# Substitutions in a nanobody against a DUF4158 domain protein

The target is a DUF4158 domain-containing protein from Ktedonobacterales, and the binder is a 116-residue nanobody (VHH). All structures and changes in binding described here come from computer prediction, with nothing measured in the lab.

Target sequence: MKCQWEHEELIEHWILSAWDQAQVGNKTGATRLGFAVLLKFFQRKGRFPFFKNEIPGGIISFVATQVGVEPSEYLQYDWQGRTIEYHRALIRKALGFKESSQEDAAHATVAHDRSASARTSR

Starting design: EVKLVESGGGLVQPGGSLRLSCAASGSISNFNLMGWYRQTPGKQRDLVADIFSNGNTFYGDSVKGRFTISRDNTKNTVYLQMNSLKPEDTAVYYCYGVLNSGRRYWGQGTQVTVSS

Here is the predicted structure of the unmutated complex.
Amino acid sequence: MKCQWEHEELIEHWILSAWDQAQVGNKTGATRLGFAVLLKFFQRKGRFPFFKNEIPGGIISFVATQVGVEPSEYLQYDWQGRTIEYHRALIRKALGFKESSQEDAAHATVAHDRSASARTSR
Amino acid sequence: EVKLVESGGGLVQPGGSLRLSCAASGSISNFNLMGWYRQTPGKQRDLVADIFSNGNTFYGDSVKGRFTISRDNTKNTVYLQMNSLKPEDTAVYYCYGVLNSGRRYWGQGTQVTVSS
């Protein structure tokens, strides 16, 4: 895979920060790689992947190198199990804690249900 | 500001070797990632090699097994050892780096020509 956008995509969006590495923590093997991929994908797209093969193999390899896991371990990450559900929940919580716009999202929901919410000085 | 300066390019016969250097004006320990890509006229840029702060390396498929990236923190330099060179490796080779902050830097490039 030799296109310019792929290399720039990797550098721009698929490098794990120190914060990302802390979220990955002490996970190992398939769990470590699967979690790291889900985390970076969610940060990039604002959603989780709909299916395992949505993520190109080049991206999987790039992430795997950073977390010290063989790319083939990705095949062992269960896309229908409780582990992935747990990882999705952890990631939503971690990014929601990190996001300063949580109150804005809650406000938008309240504003939709109640046109004159006291929470905003409307 | 960090500057990245490539050197070591040149003309080499097929099967030969070259060693590229990328000298940084600041400490390379502040980079999360440093690496090389290459550009052939009329073609898309190729990923050549990356080296991460943890020491792990990532290679493009066309160079795996032939090229080796390394870094020397005491000289603030990243190296690309290129062995078993082929005419298809002819390109301008660019160094780049990504700081821990996410800020990116690119060099000006060095020409490598593989020709009999």

Residues are numbered sequentially along each chain, without an antibody numbering scheme.

The starting design sits across two helical stretches of the target and a loop. In CDR1, N32 and L33 lie against target I15, and N32 hydrogen-bonds to the backbone of target L16. In CDR2, F52 rests on target F62, T65 and Q66, with F58 alongside, while N54 and N56 hydrogen-bond to the backbone of target Q66 and T65, respectively. In CDR3, Y96 meets target H7 and I11, V98 touches target I15, and R104 forms a salt bridge with target E12. Framework residues Y37, R45 and L47 cover target Q4 and H7.

Each variant is made from the baseline, the best design so far, and compared with it.

## 1. G102L

G102L gives a large predicted gain. The CDR3 glycine has no stable contact with the target, whereas leucine reaches target I15, probably helping by burying nonpolar surface. Elsewhere, the framework adds contacts with target K2, C3 and Q4, while binder F58 leaves target F62 and T65 and binder Y96 leaves target I11. This variant becomes the baseline.

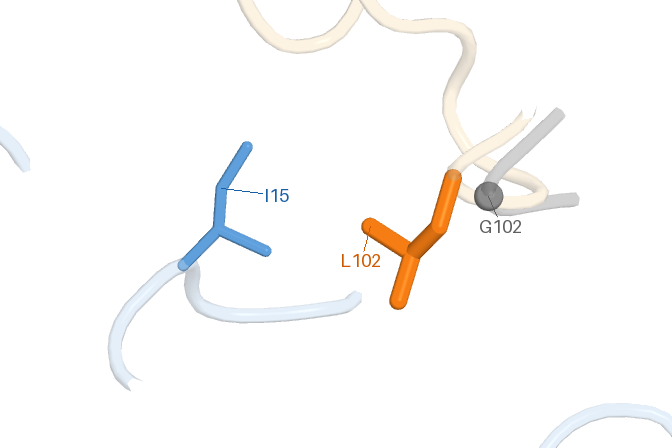
G102L beside target I15, with the old side chain in gray, the new one in orange and target residues in blue. Dashes in these pictures mark polar contacts in a single prediction; a bond that most other predictions lack is treated as absent in the text.

## 2. F52T+V98Y

The predicted loss from F52T+V98Y is large. In the baseline, F52 covers target F62, T65 and Q66, and V98 touches target I11. The variant cannot be placed reliably, so its contacts are unknown. Threonine may cover too little of the patch, or tyrosine may crowd the center of the interface. Neither is kept.

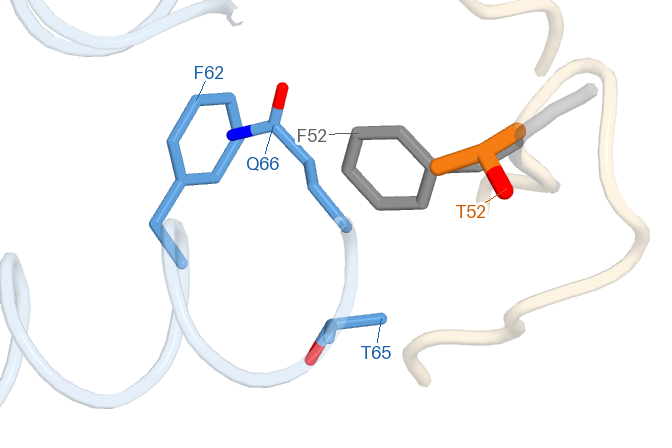
F52T with target F62, T65 and Q66, the variant laid onto the earlier design's pose.

## 3. N32S+D50W+L99S

Together, N32S+D50W+L99S bring a predicted gain. In CDR2, D50 hydrogen-bonds to target H7, while the tryptophan replacing it spans target H7, I11 and F62, bridging the two helical stretches. S32 keeps the hydrogen bond to the target L16 backbone but gives up I15. Position 99 has no lasting contact either way.

Binder N100 gains a backbone-to-backbone hydrogen bond with target A18, L102 reaches target S17, and Y96 regains target I11, while Y37 loses target Q4 and H7. The broad ring of W50 is a plausible contributor, though its effect is not isolated. All three substitutions enter the baseline.

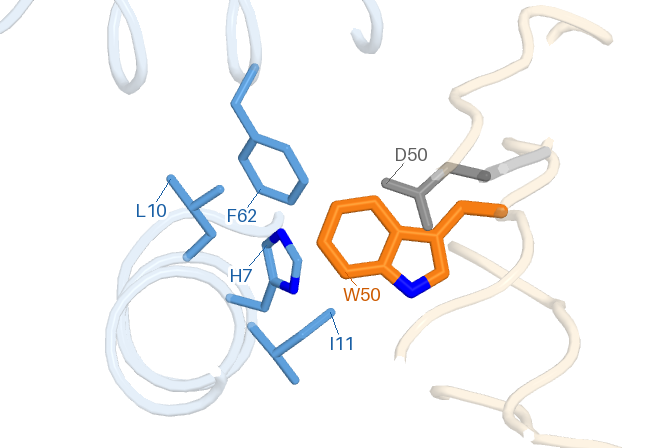
D50W with target H7, L10, I11 and F62.

## 4. N54S+N100T+L102R

N54S+N100T+L102R produces a large predicted loss. N54 hydrogen-bonds to the backbone of target T65 and Q66, but the shorter serine only grazes Q66. T100 loses target A18. R102 trades leucine's packing against target I15 and S17 for hydrogen bonds to the backbone of target I11 and I15, and brings its positive charge near target K40. Binder S32 also loses its bond to target L16. Charge repulsion and lost anchoring may both matter, and the baseline stays.

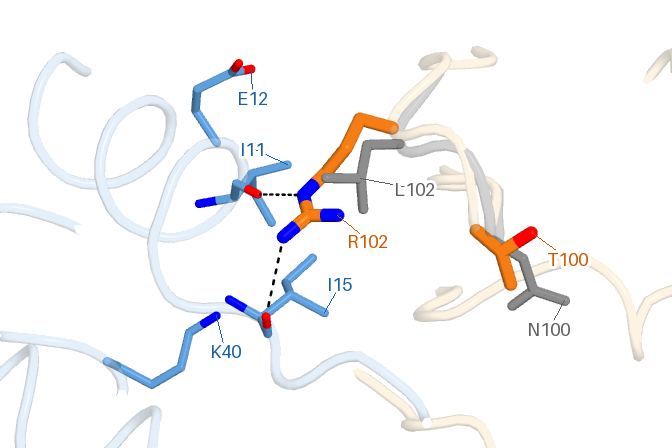
L102R and N100T with target I11, E12, I15 and K40, the old binder laid onto the new pose.

## 5. N100V

N100V leaves predicted binding essentially unchanged. Both asparagine and valine touch target A18 and make the same backbone-to-backbone hydrogen bond with it. That bond needs no particular side chain, which may explain the tolerance. The baseline retains N100.

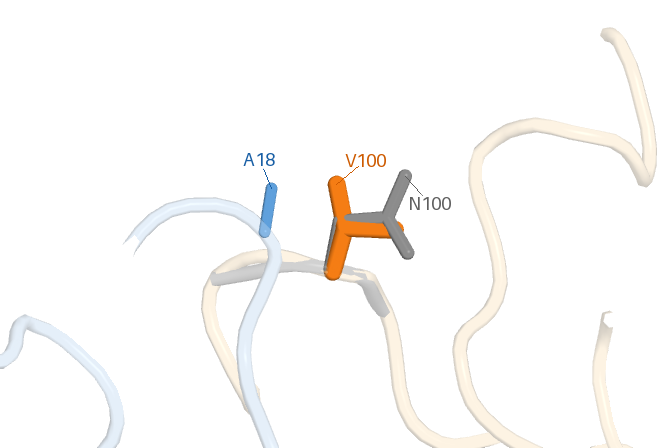
N100V with target A18, the old binder laid onto the new pose.

## 6. L33Y+R104W

With L33Y+R104W comes a large predicted loss. In the baseline, L33 nestles against target I11 and I15, and R104 touches I11 while forming salt bridges with target E8 and E12. No dependable pose emerges for the variant. Tyrosine may be too bulky for the leucine's space, and tryptophan cannot pair with the acidic residues. Both are dropped.

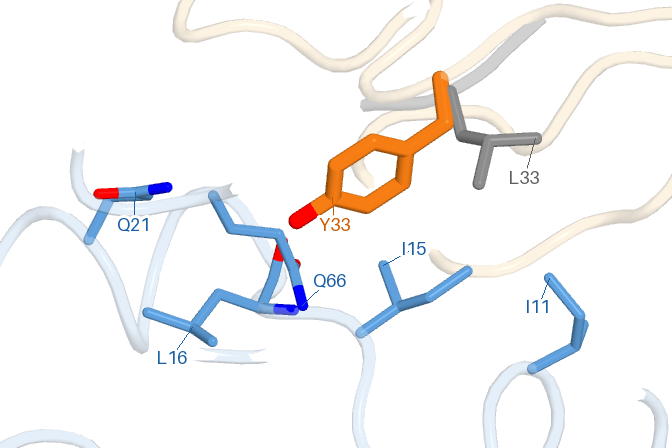
L33Y with target I11, I15, L16, Q21 and Q66, the variant laid onto the earlier design's pose.

## 7. F52G+L102S

F52G+L102S leads to a large predicted loss. It removes the ring covering target F62, T65 and Q66, along with the leucine against target I15 and S17. The variant's position on the target is uncertain. Stripping nonpolar surface from both patches is a likely cause, though their shares cannot be separated. The baseline is unchanged.

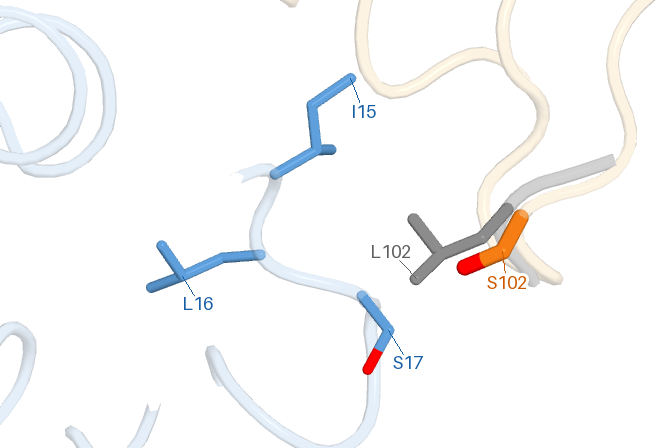
L102S with target I15, L16 and S17, the variant laid onto the earlier design's pose.

## 8. S32T+L33W+W50M

A large predicted loss follows S32T+L33W+W50M. T32 lacks serine's hydrogen bond to the target L16 backbone. W33 keeps target I15 but loses I11, and M50 keeps target F62 but loses H7 and I11. CDR3 also loosens, with Y96, V98 and N100 giving up contacts to target I11, I15 and A18, respectively. The new residues at 33 and 50 are still hydrophobic, so shape appears to matter too. None is retained.

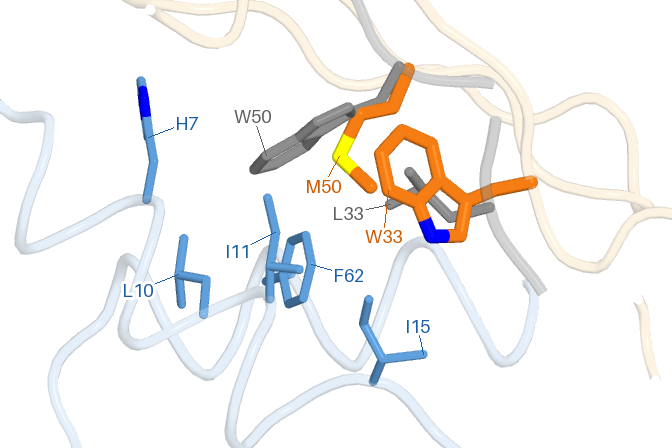
W50M and L33W with target H7, L10, I11, I15 and F62.

## 9. F52E

F52E alone causes a large predicted loss. The ring that lies over target F62, T65 and Q66 becomes a carboxylate, and the model finds no convincing placement. Glutamate offers little nonpolar surface and is costly to shield from water. A need for the ring would also fit the F52T and F52G variants. F52 stays.

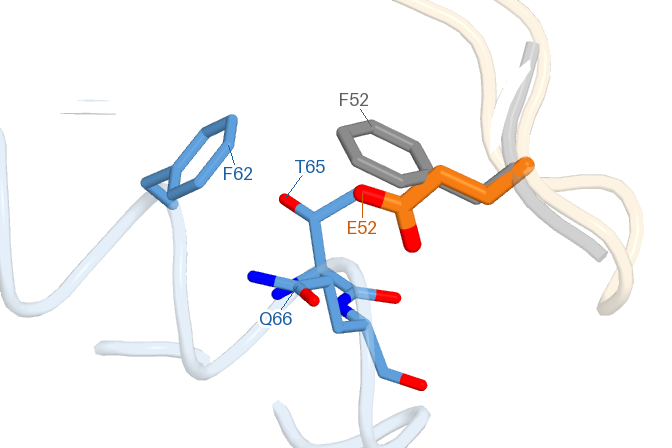
F52E with target F62, T65 and Q66, the variant laid onto the earlier design's pose.

## 10. L102F+R104Q

For L102F+R104Q, the prediction is a large loss. The nanobody adopts a different pose. Position 102 leaves target I15 and S17 for E9, I11, W14, G58 and I59. Position 104 gives up its salt bridges with target E8 and E12 and hydrogen-bonds instead to target T65 and the S61 backbone. Either the larger ring or the missing charge could unsettle the original arrangement, and the new contacts apparently do not compensate. The pair is set aside.

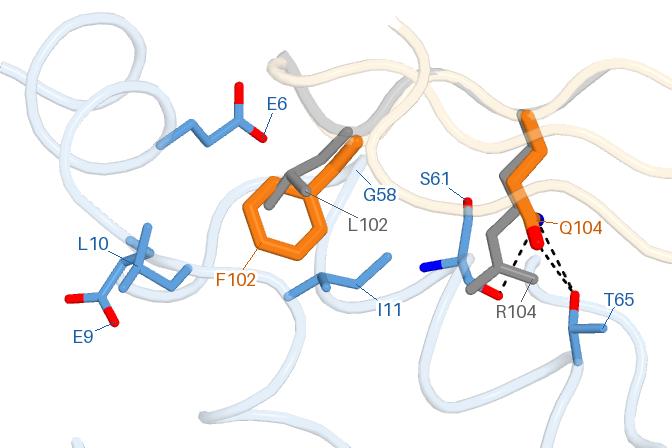
L102F and R104Q with target E6, E9, L10, I11, G58, S61 and T65, the old binder laid onto the new pose.

## 11. N56L+Y96W+R104Y

N56L+Y96W+R104Y shows a large predicted loss. In the baseline, N56 hydrogen-bonds to the target T65 backbone, Y96 touches target I11, and R104 pairs with target E8 and E12. The variant has no trustworthy pose. Leucine's side chain cannot hydrogen-bond, tryptophan adds bulk, and tyrosine lacks the positive charge, so any of them could contribute. The baseline holds.

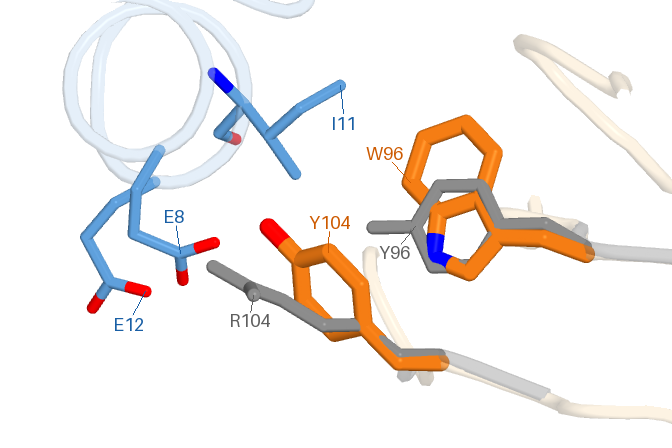
R104Y and Y96W with target E8, I11 and E12, the variant laid onto the earlier design's pose.

## 12. L33Y+N56S

The outcome of L33Y+N56S is a large predicted loss. The substitutions affect leucine's fit against target I11 and I15 and asparagine's bond to target T65, and the resulting pose is too uncertain to interpret. Every variant with an aromatic residue at 33 fares poorly, which suggests limited room, although each carries other substitutions. L33 and N56 remain.

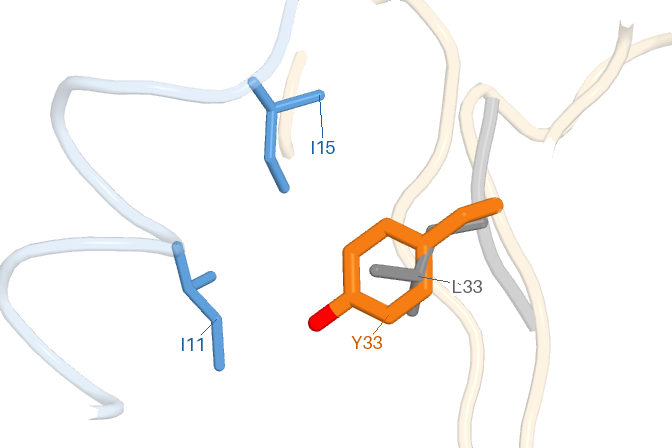
L33Y with target I11 and I15.

## 13. Y96F+N100G

Y96F+N100G yields a predicted gain. F96 touches target I11 just as tyrosine does. G100 keeps the backbone hydrogen bond with target A18 while giving up the packing against it. These contacts do not explain the improvement. Removing a hydroxyl near nonpolar surface could help, as could a more flexible CDR3 backbone, but neither substitution is tested alone. Both join the baseline.

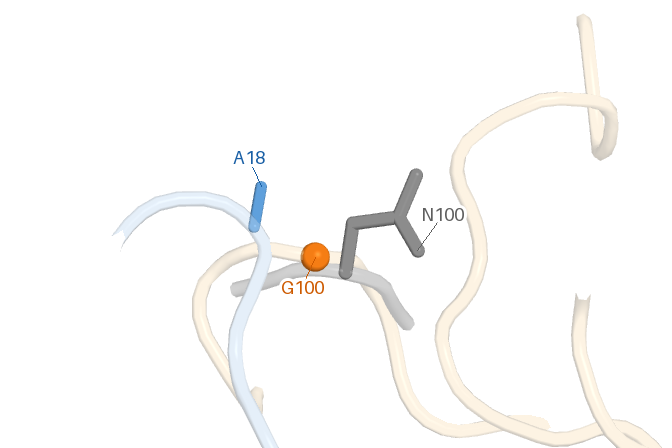
N100G with target A18.

## 14. N56T

N56T results in a predicted loss. Asparagine lies against target T65 and hydrogen-bonds to its backbone, whereas threonine only brushes it. Threonine is polar too, but its hydroxyl sits closer to the main chain and probably lacks the reach of the amide. N56 is retained.

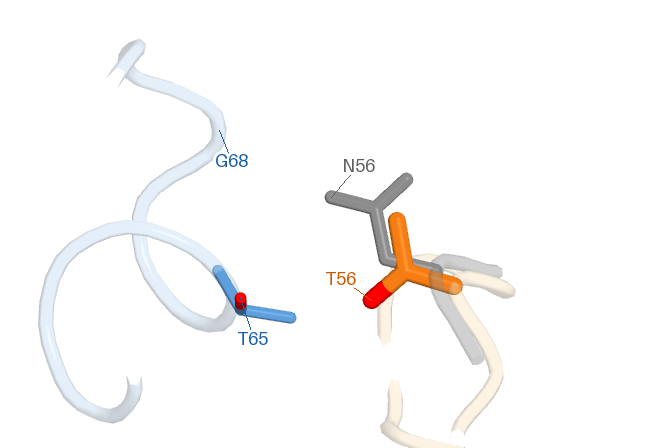
N56T with target T65 and G68.

## 15. W50F+N54S+R104K

The combination W50F+N54S+R104K registers a predicted loss. F50 keeps target I11 and F62 but no longer reaches H7. S54 keeps the bond to the target Q66 backbone but not to T65. K104 pairs with target E12 and touches I11, but loses E8. Each substitution preserves the general chemistry while dropping a partner, which suggests that reach matters. The baseline stands.

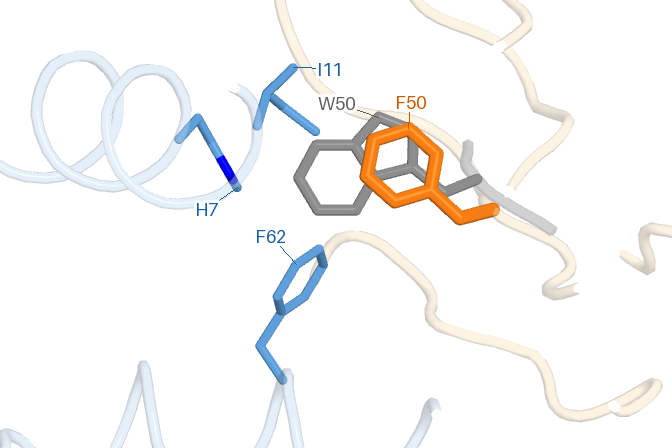
W50F with target H7, I11 and F62.

## 16. F96W

A predicted loss accompanies F96W. Both rings touch target I11, so the contacts offer no clear explanation. The larger indole may fit less comfortably while gaining no new partner. F96 stays.

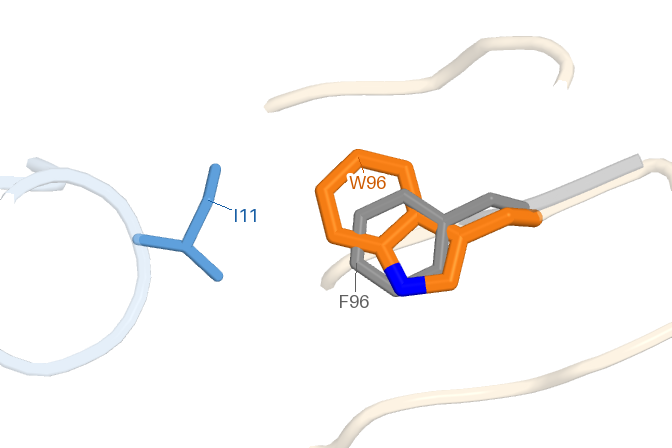
F96W with target I11.

## 17. L102K

L102K on its own incurs a large predicted loss. Leucine lies against target I15 and S17, while lysine moves to target E12 and hydrogen-bonds to its backbone. Binder S32 and G100 also lose their bonds to target L16 and A18. Leucine therefore seems to help seat the binder along this whole loop, a reading consistent with the arginine and serine variants. L102 is kept.

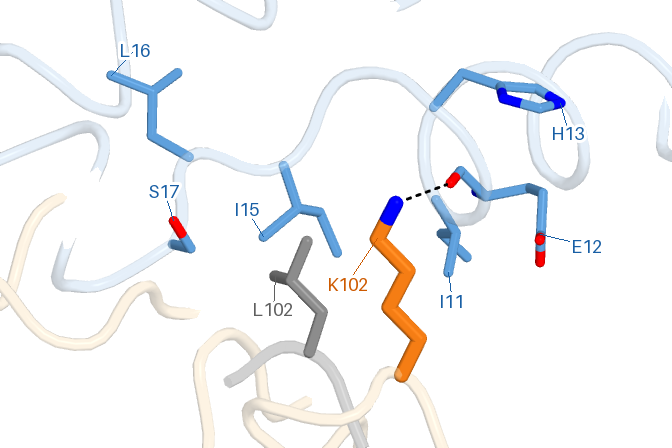
L102K with target I11, E12, H13, I15, L16 and S17.

## 18. F58L+R104Y

F58L+R104Y gives a predicted loss. In CDR2, F58 only skims target H7, and the leucine replacing it contacts target F62. Y104 hydrogen-bonds to the target I11 backbone but forfeits the salt bridges with E8 and E12. The missing charge pairing is a plausible cause, although F58L is not tested separately. Neither is adopted.

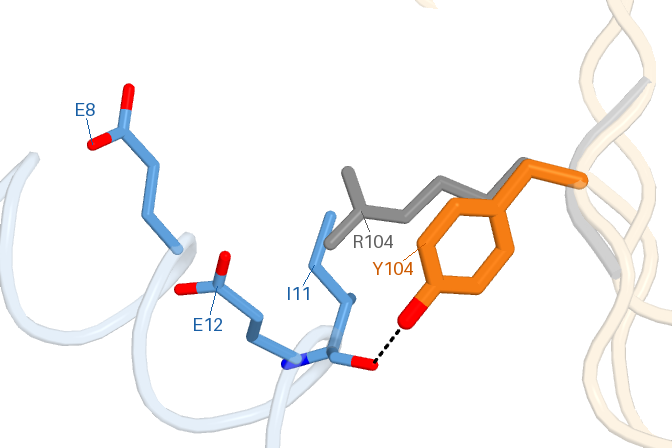
R104Y with target E8, I11 and E12.

## The resulting design

The best design is variant 13, which carries N32S+D50W+Y96F+L99S+N100G+G102L. It shows a large predicted gain over the starting design, and its interface is modelled with confidence.

Final sequence: EVKLVESGGGLVQPGGSLRLSCAASGSISNFSLMGWYRQTPGKQRDLVAWIFSNGNTFYGDSVKGRFTISRDNTKNTVYLQMNSLKPEDTAVYYCFGVSGSLRRYWGQGTQVTVSS

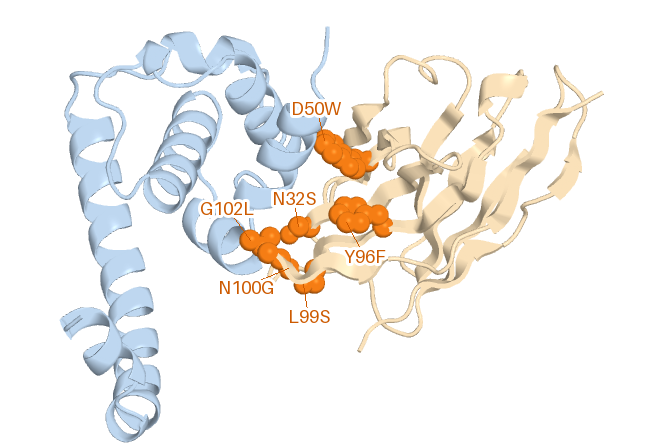
The whole final complex, with the target in pale blue, the binder in pale orange and the side chains that differ from the start as orange spheres.

## What this target wants from a binder

The predictions favor well-fitted nonpolar side chains over target I11, I15 and F62. The clearest evidence from single substitutions supports binder L102 against target I15 and S17, and binder F52 over target F62, T65 and Q66. At binder position 96, phenylalanine is preferred to tryptophan beside target I11. Combined variants also support W50 spanning target H7, I11 and F62, and compact aliphatic residues at 33 and 98.

Around these patches, the predictions favor polar groups with the right reach. Binder N56 and, less certainly, N54 suit the backbone of target T65 and Q66, and S32 suits that of target L16. Arginine at 104 pairs with both target E8 and E12, though it is never replaced in isolation. Position 100 binds target A18 through its backbone and can do so as asparagine, valine or glycine.

The predictions argue most directly against glutamate at 52, lysine at 102, threonine at 56 and tryptophan at 96. With less certainty, they also disfavor small residues at 52 or 102, arginine at 102 near target K40, aromatic bulk at 33 or 98, a smaller side chain at 50, and loss of the positive charge at 104.